Q: What surface does this minibinder cover on its target, a bacterial CoA synthetase?

The target: MNYREARQQVVHKNKGARDKRTTLTEAVAMIRDGDHIAVGGLLYTRTPMGIIWEIIRQKKKDLTFYKTLLSFEGDWLFVSGAMRKAVTSWFSGGVTWGVSKIMRSYAERDPSTFEEWSLLGLSLRFRAGAMGIPCIPTKSMLGSDLETSAGLKRFQCPYSGEELLLVPAVNPDVAIIHAHVADMYGNAQIFGPPCMDGEIAKAANKVILTTEQLVDNEHIRDNPNTTTIPFFCVDAVIELPFGCYPHECYGVYEPAYTHLGEYGQGLLKAEDKTAFVQGYLEKYFYKPADFEDYLSLFGVKSLLETTRKGRIWRL

The starting binder: GYERLYDFVREKGNEEAVEEVKEALEEFRHDSEWFQALLLENILIQYGLPVEDIRRAVEIFREEFNS

Predicted complex (target, then binder):
């Protein structure tokens, strides 16, 4: 989407106050191959795993994902063929983005599969996109390796005389977001760290929202200061308890440590890491008939255990 | 420093996990406590540490962050 198109969609964004409840399958059908997808949350907190799960199942391909920091879903998105390119904070041969051997191998084999940004840099891109402006000036990246690798442009500020960097906006085709509560219109409340979810919802052309719990609009109005995403940004709403699983929903359930740890150790030990991940995709993504069947693979006891230590709030 | 944390991660994990934790905490040393803890947990989960060890590591991290 070019800047002029992006500005028009942001300035005139109004999805209306209609019933947006739908199925995961129908919502994800709105995503087209080659789309640019912004992902809510950060690392394993509030990753919209249900939406990602369905993206992989529908065999979407050639997608570019924008997430401040990728976690376990990066492996699954790359190996399934859904993700062509990751735009994320850290992936260079260091250890700082969670050290997936899969994601590292993709970056080493074909550097064009990754576009590195600092946390601040990518956050500024989403903010500019949400504001409907073409770029945001900053001092924070002057002289950095990111300035060179991203080809950022400098200018002299006419007010202060200082030299500044211009960080270009991004306006994704689709934002995928998981919230704690939402109403049927798409007003969403995120408790705890809001991350960049509000900005990506404003910046994106379409927004798919899953929520732990659907609530009446009166519930939203009783707690208006916590509304992160206004209804006029949202295209689809899906009630999806455990919609971040096996990642966490902060304050509701912690990550599935045992499951994810077994995945991590299995991947480290596997001779053919791609085949290991393909087996994982077959078992957890392709074989289940629906999201409830997917959750059933972990067992009710495992699901309940994540809530015993992770639950801080009644939703 | 985080000497107690690194000793604990070495005991319960391995030298590769220690090196990754060191690099992550140095890289993001100016970020919030909760963000650095999230990175620590993400790394330790990937190395398959039991949840009790991950929680203990976060406790040690917070003690050393605040000291």
């Amino acid at each position: 989407m070019n800047y002029r198109e992006a500005r028009q969609q942001v300035v005139h964004k109004n999805k209306g106050a209609r019933d947006k409840r739908t199925t995961l399958t129908e919502a994800v059908a709105m995503i087209r191959d080659g789309d640019h997808i912004a992902v809510g949350g950060l690392l394993y907190t509030r990753t919209p795993m249900g939406i990602i799960w369905e993206i992989i199942r529908q065999k979407k391909k050639d997608l570019t994902f924008y997430k401040t920091l990728l976690s376990f879903e990066g492996d699954w998105l790359f190996v399934s063929g859904a993700m062509r390119k990751a735009v994320t904070s850290w992936f260079s041969g260091g250890v700082t983005w969670g050290v997936s051997k899969i994601m590292r191998s993709y970056a080493e084999r074909d550097p064009s599969t990754f576009e590195e940004w600092s946390l601040l840099g990518l956050s500024l891109r989403f903010r500019a996109g949400a504001m409907g402006i073409p770029c945001i000036p900053t001092k924070s990246m002057l002289g950095s390796d990111l300035e060179t690798s991203a080809g950022l442009k400098r200018f002299q500020c006419p007010y202060s005389g200082e030299e500044l960097l211009l960080v270009p906006a991004v306006n994704p085709d689709v934002a995928i977001i998981h919230a704690h509560v939402a109403d049927m219109y798409g007003n969403a409340q995120i408790f705890g760290p809001p991350c960049m979810d509000g900005e990506i919802a404003k910046a994106a052309n379409k927004v798919i929202l899953t929520t732990e719990q659907l609530v009446d609009n009166e519930h939203i109005r009783d707690n208006p200061n916590t509304t992160t995403i206004p209804f006029f940004c949202v295209d689809a709403v899906i009630e999806l308890p455990f919609g971040c699983y096996p990642h966490e929903c902060y304050g509701v359930y912690e990550p599935a440590y045992t499951h994810l740890g077994e995945y991590g150790q299995g991947l480290l030990k596997a001779e053919d890491k791609t085949a290991f991940v393909q087996g994982y995709l077959e078992k957890y993504f392709y074989k289940p008939a629906d999201f409830e069947d997917y959750l059933s693979l972990f067992g009710v006891k495992s699901l309940l255990e994540t809530t015993r230590k992770g639950r801080i709030w009644r939703l | 420093g985080y000497e107690r944390l690194y000793d604990f991660v070495r005991e319960k994990g391995n030298e590769e996990a220690v090196e990754e934790v060191k690099e992550a905490l140095e890289e993001f040393r100016h970020d919030s406590e909760w963000f650095q803890a999230l990175l620590l947990e993400n790394i330790l989960i990937q190395y398959g540490l039991p949840v009790e060890d991950i929680r203990r590591a976060v406790e040690i991290f917070r003690e050393e962050f605040n000291s």

A: It covers a largely hydrophobic patch, including target loop residues L42, L43 and Y44 and helical residues F72, L119 and Y257, along with charged side chains such as K101 and E254. All structures and effects here come from comparing computed models, not from measurements.

Q: What does E27K, in the binder's second helix, do in the first trial?

A: Predicted affinity rises sharply, and the mutation is carried forward. E27 only grazes target W90, whereas K27 lies against W97 and forms a salt bridge with E116. A long, positive side chain probably suits this aromatic and acidic neighborhood.

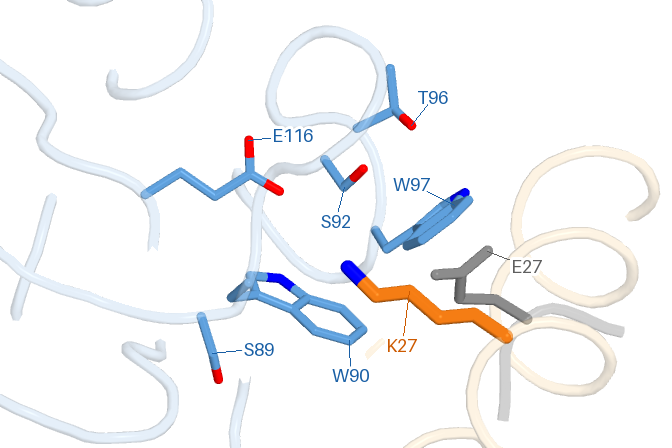
E27K is shown near target W90, W97 and E116, with the old side chain gray, the new one orange and target residues blue. Only one of the repeated predictions is pictured each time, with dashes for its possible hydrogen bonds; only those that persist from model to model count as bonds in the text.

Q: How does I54S, in the fourth helix, compare with the best design so far?

A: It is expected to reduce affinity, so I54 stays. Isoleucine rests on target Y257, while the small, polar serine finds no lasting partner, and binder R55 stops packing against target K309. Lost hydrophobic contact is the likely cost.

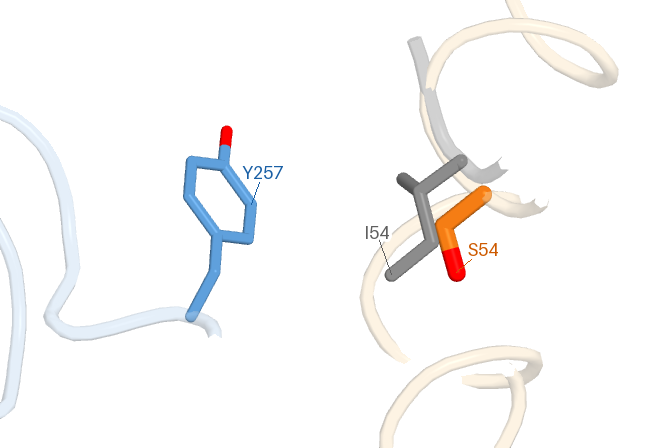
I54S is shown beside target Y257.

Q: And F28L, in the second helix?

A: It is predicted to be harmless but brings no gain, so F28 remains. Phenylalanine contacts target W90, and leucine meets W97 instead. One hydrophobic contact seems to substitute for another.

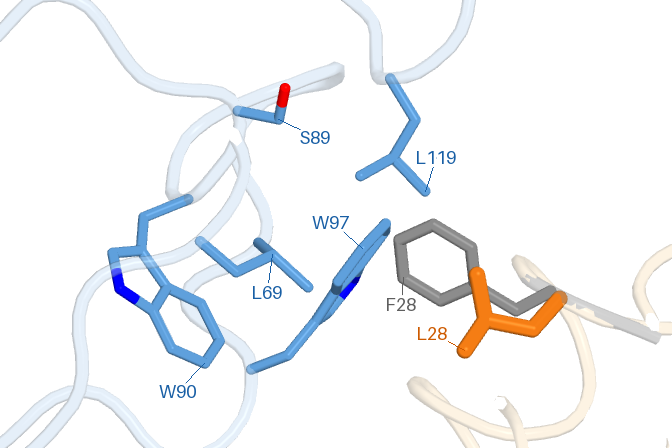
F28L is shown with target L69, W90, W97 and L119.

Q: What about L38W, in the third helix?

A: The calculation strongly disfavors it. L38 nestles against target L43, Y44 and T45, but with tryptophan the binder cannot be placed reliably. The double ring is presumably too bulky for this loop.

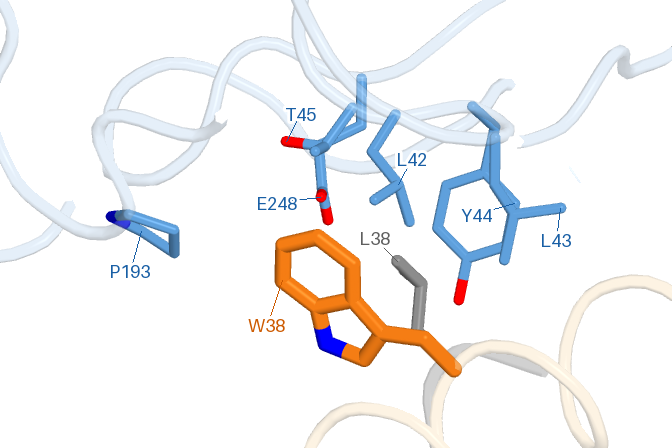
L38W is shown with target L42, L43, Y44 and T45.

Q: What happens with A24L, in the second helix?

A: Predicted affinity falls steeply. Alanine sits against target W97, whereas leucine merely brushes V95, and binder L39 loses its contact with target L43. The larger side chain may keep the helix from settling closely.

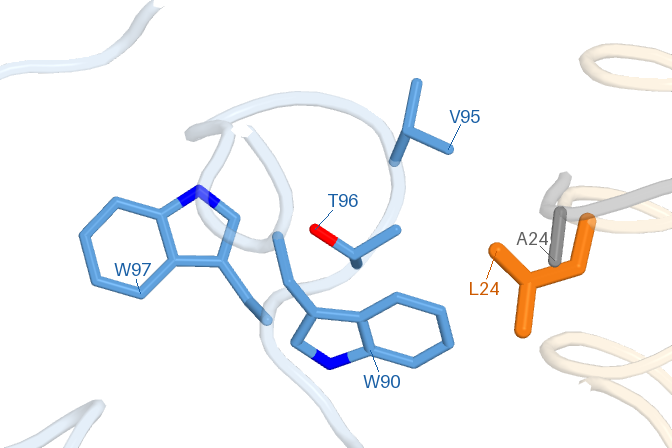
A24L is shown near target V95 and W97.

Q: How does D31E, in the loop after that helix, fare?

A: It gives a predicted gain and joins E27K in the best design so far. Aspartate hardly reaches target L119, while glutamate packs against it, and binder W34 picks up target L42. With the charge unchanged, the extra methylene probably supplies useful reach.

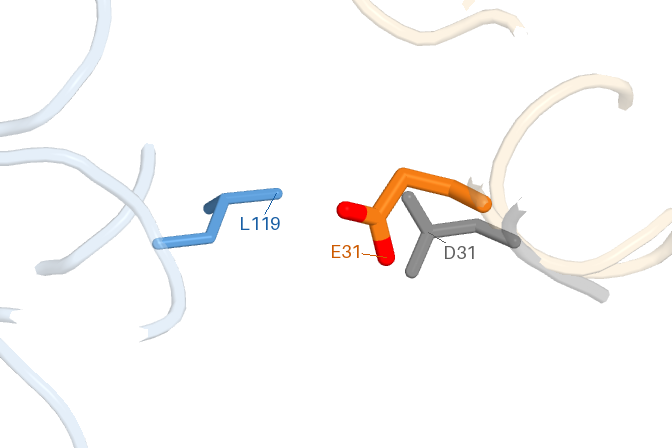
D31E is shown beside target L119.

Q: What does the trial of K27T show?

A: A large predicted loss, so lysine stays. In the best design so far, K27 leans on target W97 and hydrogen-bonds to the backbone of S89 and W90. Threonine leaves the binder's placement uncertain, perhaps because it is too short to make those links.

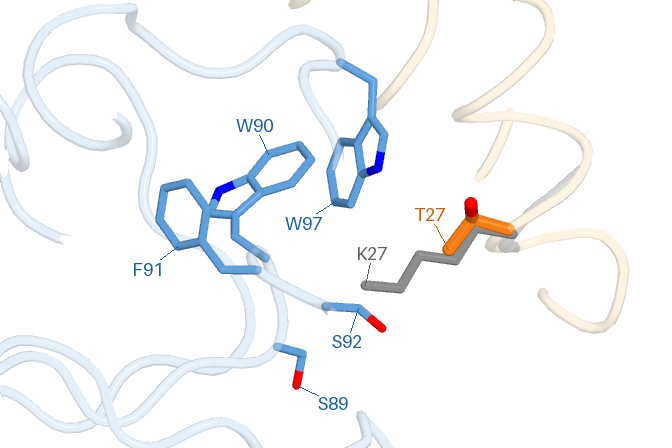
K27T, laid onto the earlier design's pose, is shown with target S89, W90 and W97.

Q: And E20I, in the second helix?

A: Predicted affinity is about the same, and the mutation is not kept. E20 hydrogen-bonds to the backbone of target G98 and pairs with K101, while isoleucine only skims F91 and G98. Binder K27 regains its salt bridge with target E116, which may compensate.

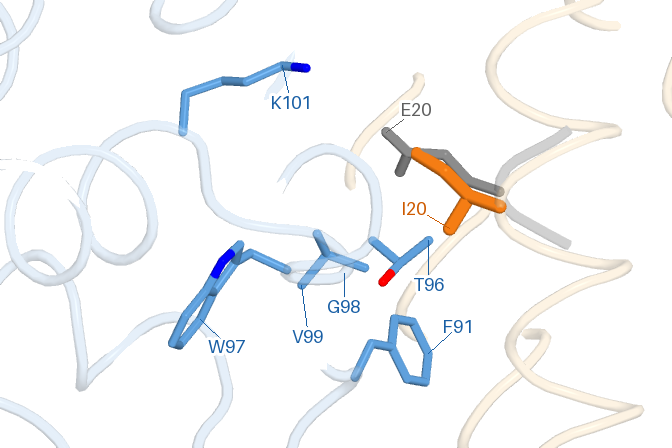
E20I is shown with target F91, G98 and K101.

Q: What comes of Q46M, in the third helix?

A: The calculation has no clear preference, so Q46 stays. Glutamine touches target F72 and hydrogen-bonds to the G98 backbone, whereas methionine lies against V99. With binder K27 again pairing with target E116, the exchange appears even.

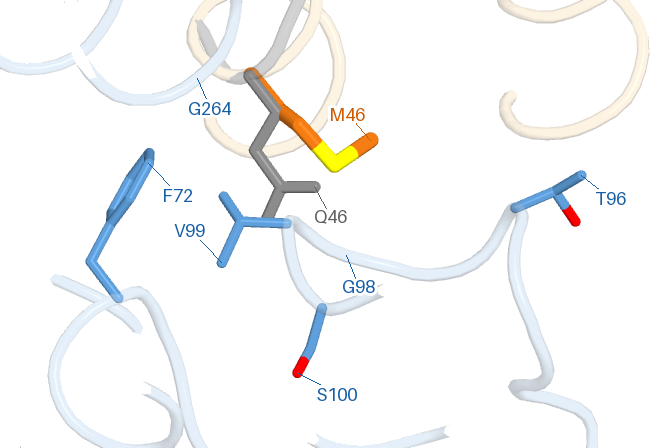
Q46M is shown with target F72, G98 and V99.

Q: How about E20N?

A: It is predicted to be neutral and is set aside. Asparagine trades glutamate's links to target G98 and K101 for contact with V99. Binder K27 gains target E116, while binder F28 loses target L119. Both replacements suggest that the charge at position 20 is dispensable.

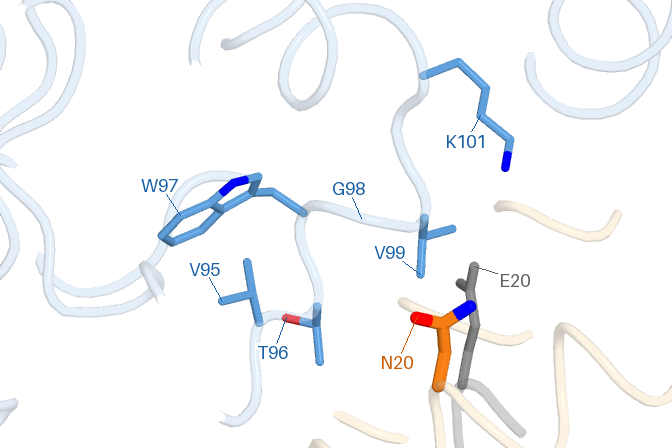
E20N is shown with target G98, V99 and K101.

Q: What does L39I do in the third helix?

A: It is expected to reduce affinity. Leucine contacts target L43 and W90, while isoleucine shifts to L69. The two are equal in size, so branching nearer the backbone probably fits less well.

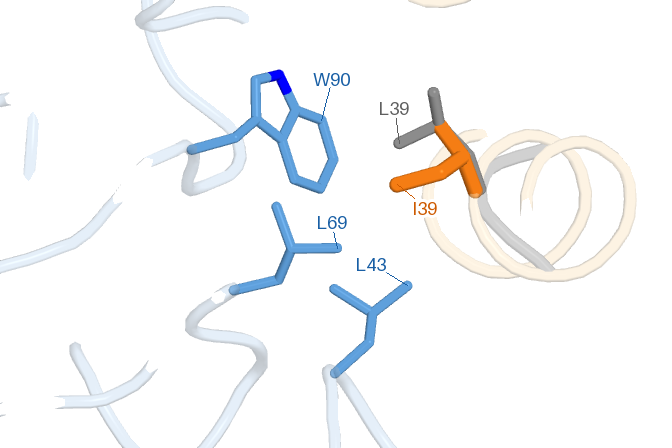
L39I is shown among target L43, L69 and W90.

Q: And V51M, in the fourth helix?

A: Predicted affinity falls. Both side chains rest against target Y257, so the contacts do not explain the difference.

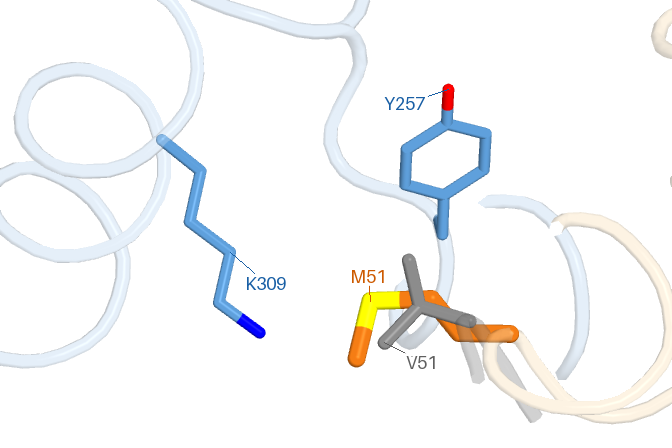
V51M is shown with target Y257 and K309.

Q: What is the effect of Y47S, in the third helix?

A: It is predicted to be harmful. The backbone hydrogen bond to target Q265 survives, but serine loses tyrosine's contact with L268, suggesting that the large side chain contributes.

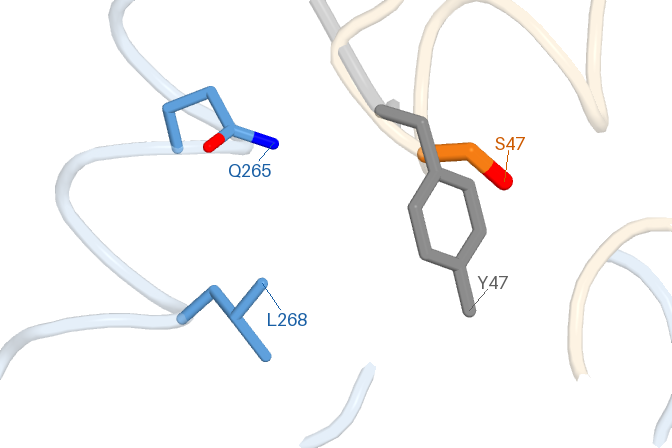
Y47S is shown beside target Q265 and L268.

Q: How does R55L, in the fourth helix, turn out?

A: It is disfavored by the calculation. Arginine forms a salt bridge with target E254 and lies along K309 despite their like charges. Leucine only grazes Y257, and binder F28 loses target L119. The missing salt bridge probably matters, even though binder K27 regains one with target E116.

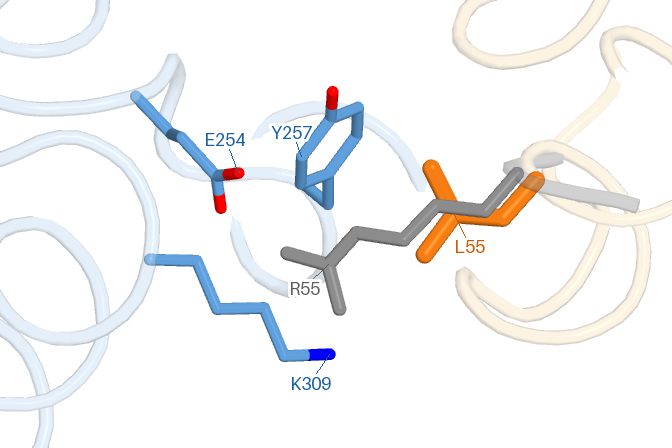
R55L is shown with target E254, Y257 and K309.

Q: What about E23P, in the second helix?

A: It is expected to enhance affinity and is kept. Glutamate lies against target W97, while proline has no persistent target contact, so the contacts leave this unexplained. Proline restricts the backbone and might alter the helix's shape, but that is conjecture.

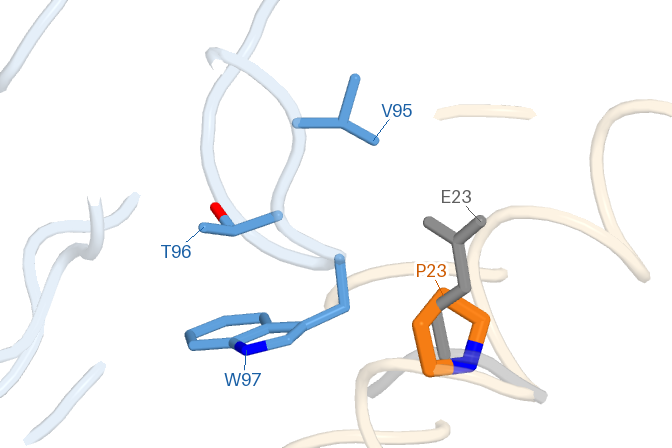
E23P is shown near target V95, T96 and W97.

Q: Which design ranks highest overall?

A: The one carrying E23P, E27K and D31E, with a confidently modelled interface and a large predicted gain over the start: GYERLYDFVREKGNEEAVEEVKPALEKFRHESEWFQALLLENILIQYGLPVEDIRRAVEIFREEFNS

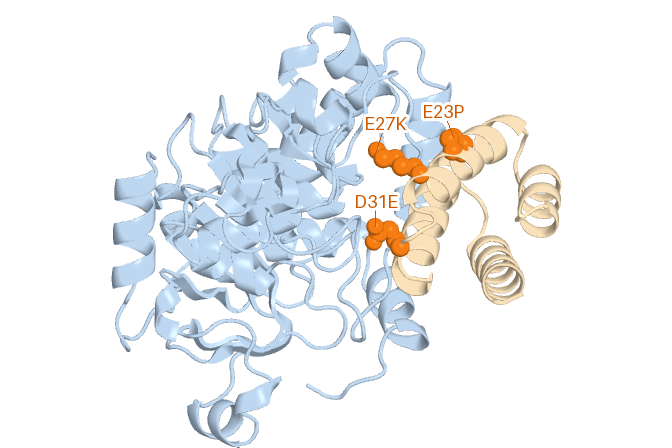
The final complex is shown with the target pale blue, the binder pale orange and the side chains that differ from the start as orange spheres.

Q: What does this target want from a binder?

A: The predictions favor closely fitted hydrophobic side chains: binder L38 and L39 around target L43, binder V51 and I54 on target Y257, binder Y47 on target L268, and a small A24 against target W97. Binder W34, F35 and I45 add packing, and E41 and N42 add hydrogen bonds, though no trial tests them.

Among the binder's charged residues, the predictions favor lysine at 27 reaching the target backbone or E116, glutamate at 31 reaching target L119, and arginine at 55 pairing with target E254. Proline is preferred to glutamate at 23, while positions 20, 28 and 46 tolerate the replacements tried.

They disfavor added bulk at binder positions 24, 38 and 51, altered branching at 39, small polar residues at 27, 47 and 54, and leucine at 55.